Interviewer: The target is the type IV secretion system putative lipoprotein virB7, from Enterobacterales: MKKILLVASAALLLAGCGEKGEFEKAINEKISKSKVCYSLQNNDFAFNKGFPVKVNHGYRSAGYNASDEILNGLAEQGLLNVSQQPNGFGSVDVLEITDKGQEVEFWNREEGACVGHRVVAEITSWTEPSEGNGAKITQVTYTWKLDGVPGWVDKNAFSGVKGMAESEEAKIVLVKTNNGWTAR

The starting antibody Fv, numbered sequentially along each chain, is: VH: QVQLVQSGAEVKKPGASVKVSCKASGYKTNSFVIHWVRQAPGQGLEWVGWIDLNSGSPFYAQKFRGRVTMTRDTSISTAYMELSRLRSDDTAVYYCARKRLFFSPWSIYFDPWGRGTLVTVSS VL: QAVLTQPPSVSGAPGQRVTISCTGSSSNIGDGLFVHWYQQLPGTAPKLLIYENNKRPSGVPDRFSGSKSGTSASLAITGLQAEDEADYYCQSADSSGGQLVFGGGTQLTVL

Predicted starting complex, target first:
Amino acid sequence: MKKILLVASAALLLAGCGEKGEFEKAINEKISKSKVCYSLQNNDFAFNKGFPVKVNHGYRSAGYNASDEILNGLAEQGLLNVSQQPNGFGSVDVLEITDKGQEVEFWNREEGACVGHRVVAEITSWTEPSEGNGAKITQVTYTWKLDGVPGWVDKNAFSGVKGMAESEEAKIVLVKTNNGWTAR
Amino acid sequence: QVQLVQSGAEVKKPGASVKVSCKASGYKTNSFVIHWVRQAPGQGLEWVGWIDLNSGSPFYAQKFRGRVTMTRDTSISTAYMELSRLRSDDTAVYYCARKRLFFSPWSIYFDPWGRGTLVTVSS
Amino acid sequence: QAVLTQPPSVSGAPGQRVTISCTGSSSNIGDGLFVHWYQQLPGTAPKLLIYENNKRPSGVPDRFSGSKSGTSASLAITGLQAEDEADYYCQSADSSGGQLVFGGGTQLTVL
């Protein structure tokens, strides 16, 4: 068997296997705290405006943005209607909820449109723990995926949201404390 | 699956116009931005412009302004590119391609592509 | 004239590694803009191969990889196979002209 806990007599093996479980717990305590959401409030749905809403996608962001991918998923699934107009090199987007979107009720007032939270899928490797500034540290390489995905989500339409279709690789530094490994 | 189905090959004389169609098939919405890219025989890829299917608002590459018109018909999820005053150097395969709607303007890439429409301009 | 410069051709033997360069300027690759790569097999439409510098869409083998540094980008193909014989294009935006630009294309021959 099978469970790492059974091999306490093999402390070296248990330490490796036990550390994966402890790493997973520590990482999940950090990454699972917040939902992955498109907040309608952040795009001047500001409380009293309602639809339709104009959003200006600025010229300077070139990175991944979960809110943009959720917005695209809402459009691809037919829950949100999006029209783009040129604005210099960028665009102004006009957003409207469709009849199908109203029936699904994908949005809630406090959180917006949420598609899950992050959870560790696999711990793949870690550095040998070493001491730095009076504490043990390790750099852990892991993969994560989305969990708690609502039933209304069509995963094909939302495949651009990281962790939705495929696990994502990440790295994190953990610090050993009297309470175990932590992601502070 | 989204497919982009393009109209068939065209043969035109210099001075005429051509209108190529691109139907978005298998998609649940008209929230699409369609880009047009052409490729002359034996040559590389050349960007022509884009149109948003919902608003019908186009943006044209500077080289084609004044000769290209992009329109759409939302009832059949179809984008059109019309090129006027054709010259022999307009002979090319004209592709339509889908852009993801909400990426930064700094991250514009195309997936899927239509199969292309050969436009031949000869006297 | 291509705004992004690629070698006209490269060649390699099966199993080898080849690289294809894409050289831009401060108004495109050097301005922090993403580089995307397309594969075009003979007689077919372009197909997305690498997006946002180094990401692979589903179905593209991990022997294809991309990187970007300064004003240049590179596509690497390891474990070269006969079916990799195709034309390869890099693509970016160009802020100085407010347009999208492609490289001139690179013909890969597998010997």

Designer: Every structure and outcome here is a model's prediction, with no experimental measurement behind it.

Interviewer: What does heavy-chain D52→Q do?

Designer: D52, in CDR-H2, rests against target S83 and Q84 and hydrogen-bonds to the Q84 backbone. The substitution is predicted to weaken binding greatly. No reliable complex emerges, perhaps because glutamine is too long for that close approach to the backbone.

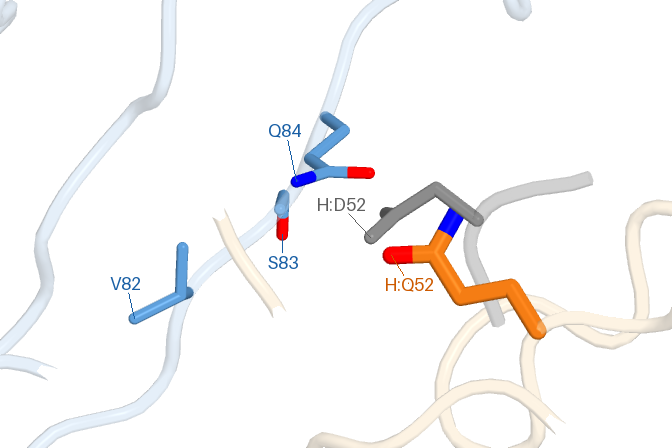
Heavy-chain D52→Q is shown with the old side chain in gray, the new one in orange, and target V82, S83 and Q84 in blue. Dashes in these pictures mark polar contacts in a single prediction; the description keeps to bonds found in a majority of the models.

Interviewer: How about heavy-chain T29→V/P58→R/L101→H with light-chain F34→Y?

Designer: T29 contacts target E76, P58 grazes target P86, L101 meets target V82, and F34 meets target A62. This mutant underperforms badly in silico. Its placement is uncertain, and no single substitution can be blamed.

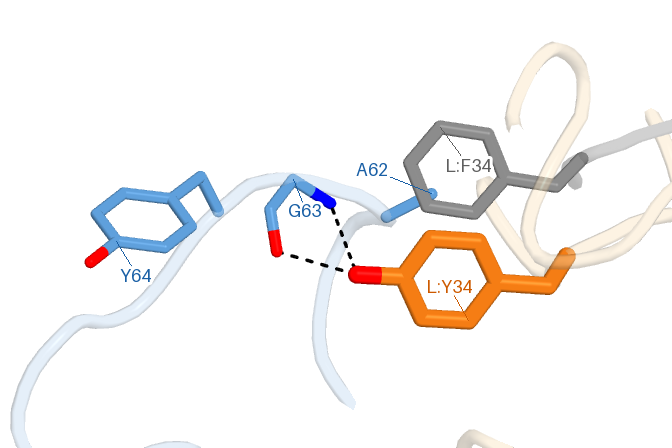
Light-chain F34→Y appears with target A62, G63 and Y64.

Interviewer: And heavy-chain K28→R?

Designer: K28, in CDR-H1, forms a salt bridge with target D154 while lying near the like charge of target K100. Arginine is predicted to strengthen binding, and this becomes the running best. It keeps both relationships and adds contact with target Q77, although heavy-chain T29 leaves target E76. The broader guanidinium group may offer more surface while preserving the charge pair.

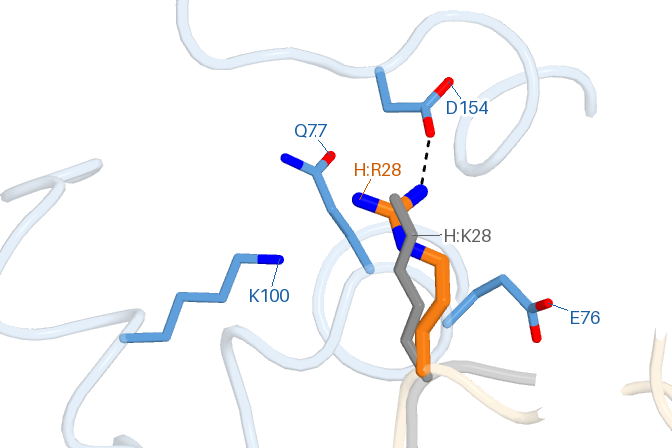
Heavy-chain K28→R is shown with target E76, Q77, K100 and D154.

Interviewer: With R28 carried forward, what about heavy-chain R98→K/F102→S/F103→N/I108→F?

Designer: In CDR-H3, R98 pairs with target E76, and I108 contacts target F89. F102 touches target A75, F103 nestles among target H57, L71, V82 and L95, and both make hydrogen bonds through their backbones. The combination is predicted to be very damaging. It yields no dependable binding mode, plausibly because small polar groups cannot replace the two rings.

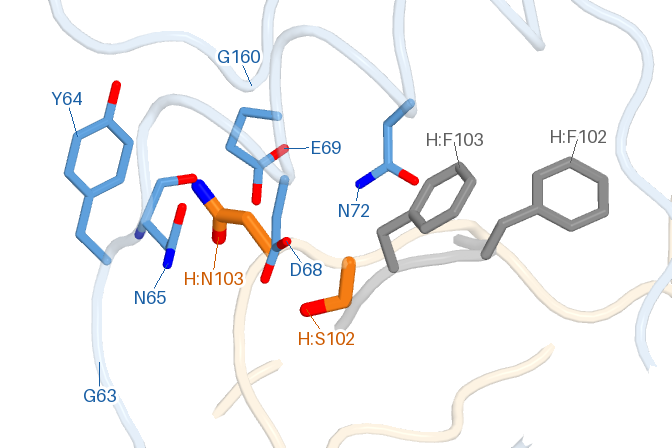
Heavy-chain F102→S/F103→N is laid onto the earlier design's pose, with target G63, Y64, N65, D68, E69, N72 and G160.

Interviewer: What happens with heavy-chain P58→L/K99→P?

Designer: The old residues only brush target P86 and Q84, respectively. The pair is expected to hurt severely, and the binder cannot be placed with confidence. Such faint contacts don't explain that, though proline might distort CDR-H3.

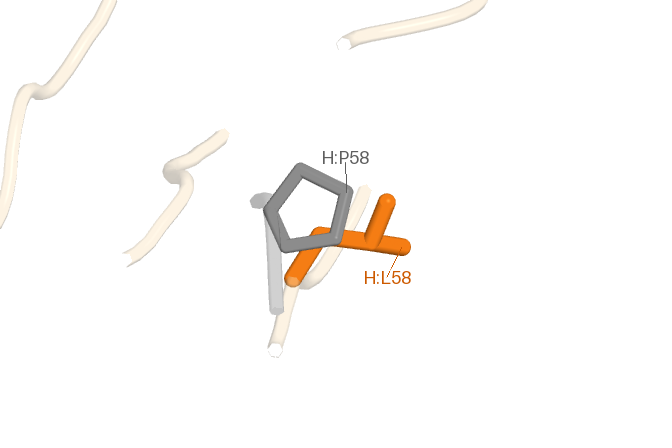
Heavy-chain P58→L is shown with no target residue near enough to draw.

Interviewer: And heavy-chain V33→L/D52→Y?

Designer: Both old residues lie against target Q84, with D52 also bonding to its backbone. The mutant falls far below the running best in silico. There is no trustworthy pose, and I suspect the larger side chains crowd this target strand.

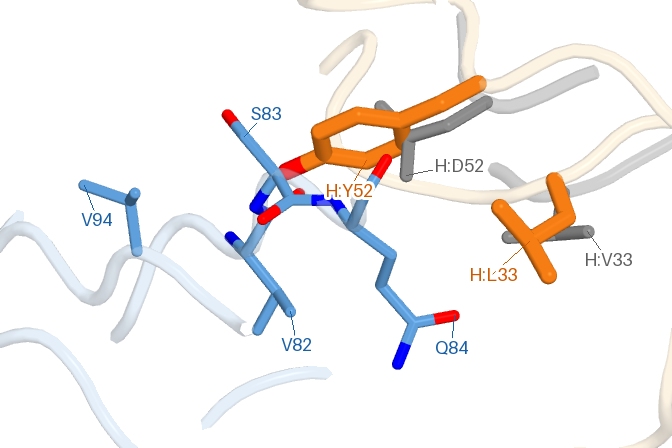
Heavy-chain V33→L/D52→Y is overlaid on the earlier design's pose, with target V82, S83, Q84 and V94.

Interviewer: How does heavy-chain T29→H/P58→M/R98→K/S104→N fare?

Designer: T29 now touches target A75 and bonds to its backbone, and R98 pairs with target E76. P58 and S104 skim target P86 and H57. The set is predicted to be very harmful, leaving the complex unresolved. Disturbing the hydrogen bond or the salt bridge could be responsible.

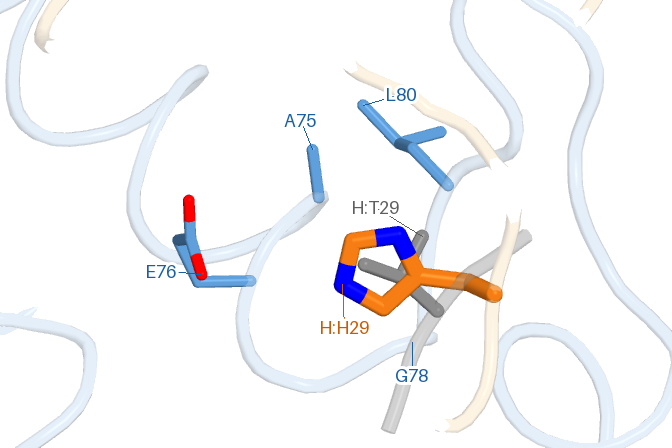
Heavy-chain T29→H appears with target A75, E76, G78 and L80.

Interviewer: What about light-chain L100→W?

Designer: This CDR-L3 leucine sits against target F89. Tryptophan is predicted to weaken binding sharply. Its contacts cannot be read reliably, but the double ring may be too bulky beside that target loop, despite being hydrophobic.

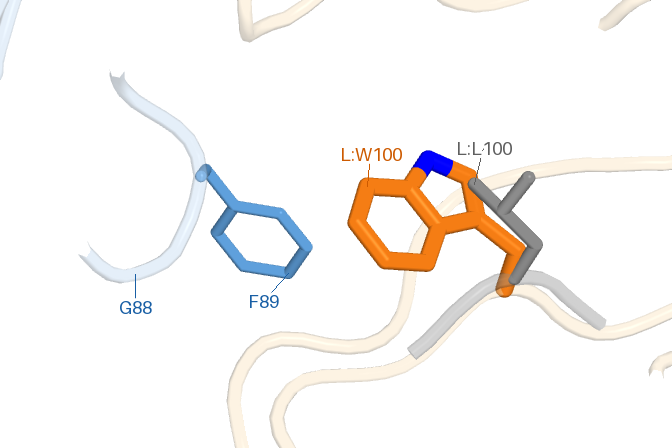
Light-chain L100→W is shown with target G88 and F89.

Interviewer: And heavy-chain N54→K/F102→Q/W106→Q with light-chain G98→Q?

Designer: N54 hydrogen-bonds to target N81 and the V82 backbone. F102 contacts target A75 and Q84, W106 leans on target Y59 and R60, and G98 grazes target F89. This mutant underperforms heavily in silico. No convincing arrangement appears, possibly because aromatic surface and a hydrogen-bonding side chain are replaced together.

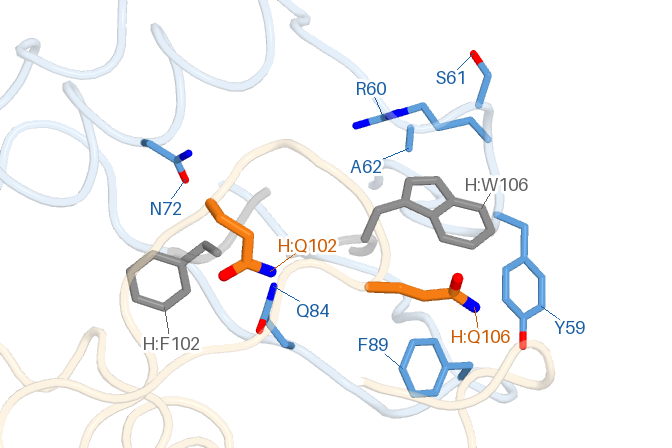
Heavy-chain F102→Q/W106→Q is laid onto the earlier design's pose, with target Y59, R60, S61, A62, N72, Q84 and F89.

Interviewer: What comes of heavy-chain T29→M/W50→H/F102→Y/P105→Y?

Designer: T29 and F102 both meet target A75, W50 lies against target P86, and P105 touches target H57. These substitutions are expected to hurt a great deal. The binding mode is unclear; a smaller ring at 50 or a looser loop without proline could contribute.

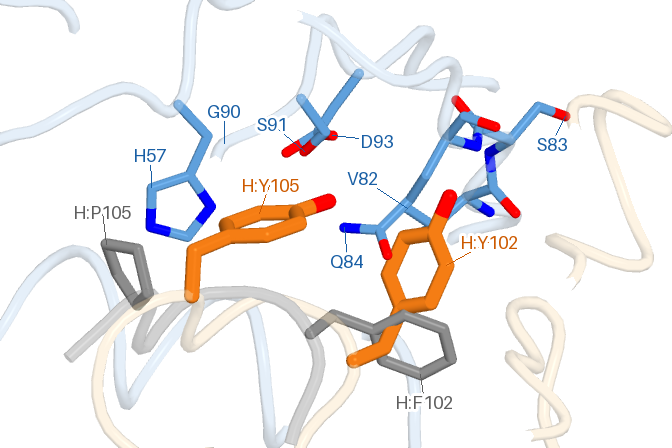
Heavy-chain F102→Y/P105→Y is overlaid on the earlier design's pose, with target H57, V82, S83, Q84, G90, S91 and D93.

Interviewer: And heavy-chain D52→L/I108→L?

Designer: D52 bonds to the target Q84 backbone, and I108 contacts target F89. The pair is predicted to be highly damaging, with no settled pose. Leucine's side chain cannot hydrogen-bond, which may matter at 52, though the effect of I108→L is not separated out.

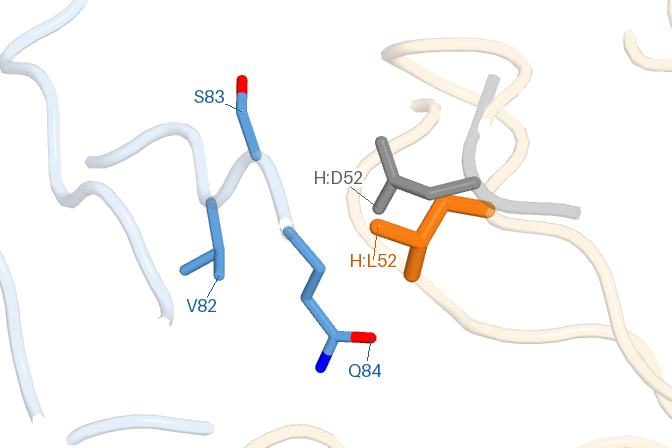
Heavy-chain D52→L appears with target V82, S83 and Q84.

Interviewer: What about heavy-chain L101→K/S104→P?

Designer: In the running best, L101 touches target N72, and S104 just reaches target H57. This mutant outperforms it in silico and takes its place. K101 keeps the N72 contact and adds a salt bridge to target E69, while P104 meets target Y64. Light-chain A93 loses target F89. Lysine probably suits the acidic helix, and proline may steady the loop, but neither can be credited alone.

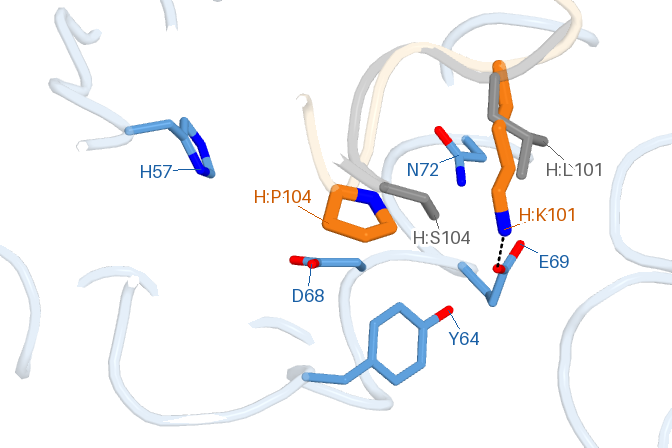
Heavy-chain L101→K/S104→P is shown with target H57, Y64, D68, E69 and N72.

Interviewer: From there, what does heavy-chain P58→I/F103→A do?

Designer: P58 skims target P86, whereas F103 is now surrounded by target H57, D68, L71, N72, V82 and L95. The mutant is predicted to weaken binding drastically. It has no credible placement, and alanine would probably leave that partly hydrophobic pocket unfilled.

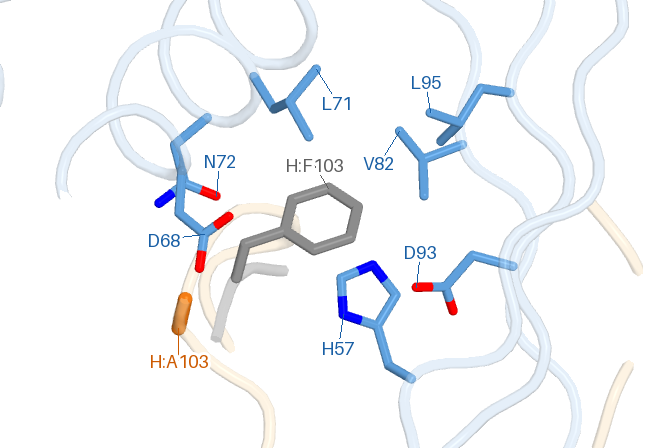
Heavy-chain F103→A is laid onto the earlier design's pose, with target H57, D68, L71, N72, V82, D93 and L95.

Interviewer: And heavy-chain K101→V/F103→I?

Designer: K101 pairs with target E69, and F103 fills that pocket. Replacing them is predicted to be very harmful. V101 makes no lasting contact and I103 only brushes target Y64, although light-chain A93 regains target F89. The lost charge and isoleucine's shorter, branched shape may both count.

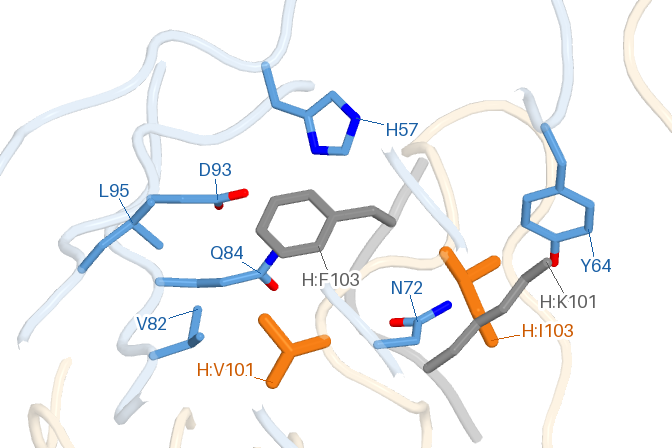
Heavy-chain K101→V/F103→I appears with target H57, Y64, N72, V82, Q84, D93 and L95.

Interviewer: How about heavy-chain D52→T/R100→H?

Designer: D52 holds target S83 and Q84, and R100 now forms a salt bridge with target E76. The mutant underperforms in silico. T52 keeps the S83 contact and the bond to the Q84 backbone, but H100 has no stable partner, and heavy-chain K101 loses its bridge to target E69. Threonine seems a partial stand-in, so the lost charge pairs may be the larger cost.

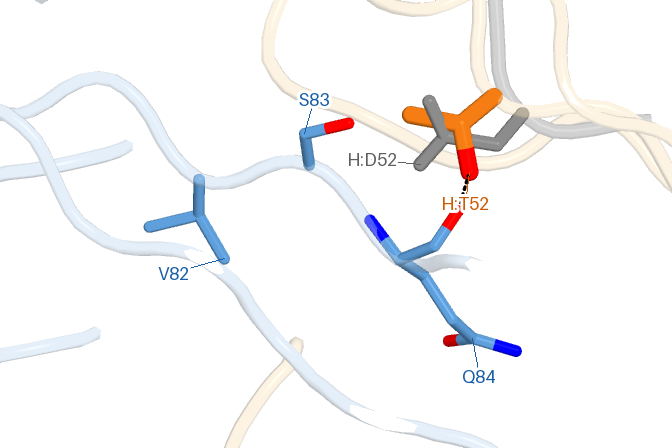
Heavy-chain D52→T is shown with target V82, S83 and Q84.

Interviewer: What happens with heavy-chain R28→K/S31→N/F59→W and light-chain G98→H?

Designer: R28 contacts target Q77 and D154, and S31 bonds to target N81 and the V82 backbone. F59 rests on target P86, and G98 grazes target F89. The set is predicted to be advantageous and becomes the running best.

N31 bonds to the backbones of target A75, L80 and V82. W59 and H98 both touch target P86, and H98 bonds to the backbones of target G88 and G90. K28 has no persistent contact. Nearby, heavy-chain S57 gains a hydrogen bond to target Q85, while heavy-chain S55 loses one to target Q84. The new backbone bonds may outweigh the losses. Since arginine at 28 outperforms lysine as a lone substitution, the reversal is unlikely to be the helpful part.

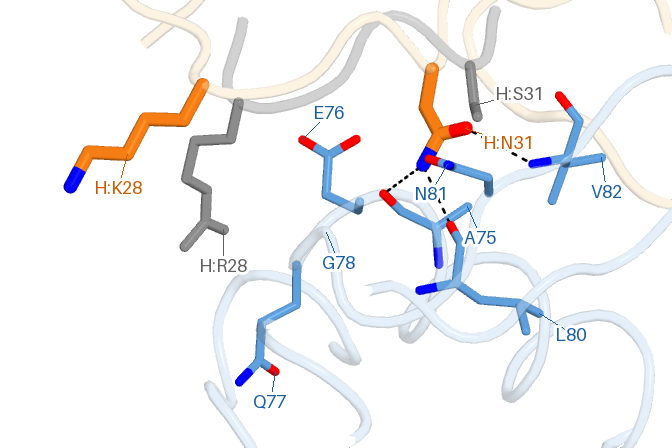
Heavy-chain R28→K/S31→N appears with target A75, E76, Q77, G78, L80, N81 and V82.

Interviewer: And heavy-chain W59→V?

Designer: W59 lies against target P86. Valine is expected to hurt. It still reaches P86, and some CDR-H2 contacts return, but light-chain H98 loses target P86 and its bond to target G90, while heavy-chain P105 leaves target S91. A broad ring may hold this target loop in place for its other partners.

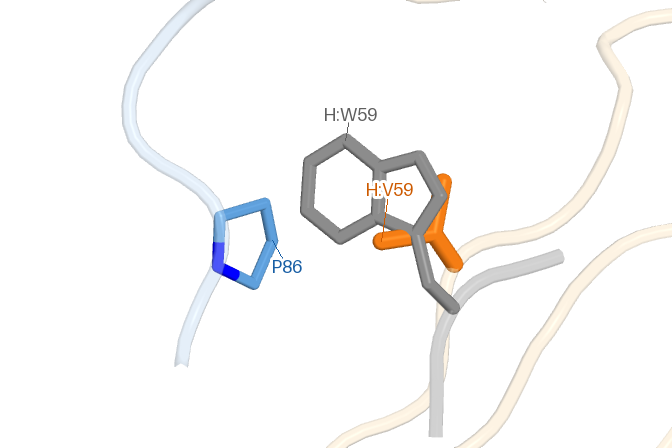
Heavy-chain W59→V is shown with target P86.

Interviewer: Which design comes out best overall?

Designer: The one with heavy-chain S31→N/F59→W/L101→K/S104→P and light-chain G98→H, with heavy-chain position 28 back at lysine. It far outperforms the start in silico, and its interface is predicted with confidence: VH: QVQLVQSGAEVKKPGASVKVSCKASGYKTNNFVIHWVRQAPGQGLEWVGWIDLNSGSPWYAQKFRGRVTMTRDTSISTAYMELSRLRSDDTAVYYCARKRKFFPPWSIYFDPWGRGTLVTVSS VL: QAVLTQPPSVSGAPGQRVTISCTGSSSNIGDGLFVHWYQQLPGTAPKLLIYENNKRPSGVPDRFSGSKSGTSASLAITGLQAEDEADYYCQSADSSGHQLVFGGGTQLTVL

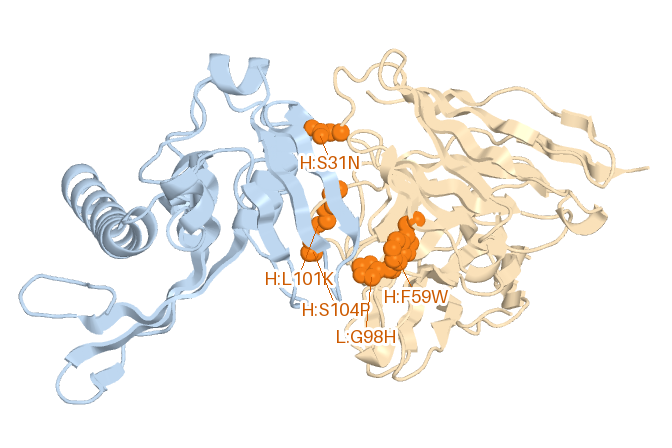
The whole final complex shows the target in pale blue and the binder in pale orange, with side chains that differ from the start as orange spheres.

Interviewer: So what does this target want from a binder?

Designer: The predictions favor positive side chains at heavy-chain 98, 100 and 101, facing target E76 and E69. They favor aromatic rings too: heavy-chain F102 and F103 around target V82 and the neighboring helix, heavy-chain W106 by target Y59 and R60, and heavy-chain W50 and W59 on target P86. Exposed target backbone appears best served by compact polar groups, namely heavy-chain N31, D52 and N54, plus light-chain H98.

Single substitutions argue against lengthening heavy-chain D52 to glutamine, shrinking heavy-chain W59 to valine, or enlarging light-chain L100 to tryptophan. The predictions also disfavor stripping rings or charges from CDR-H3, though that evidence comes only from combined substitutions.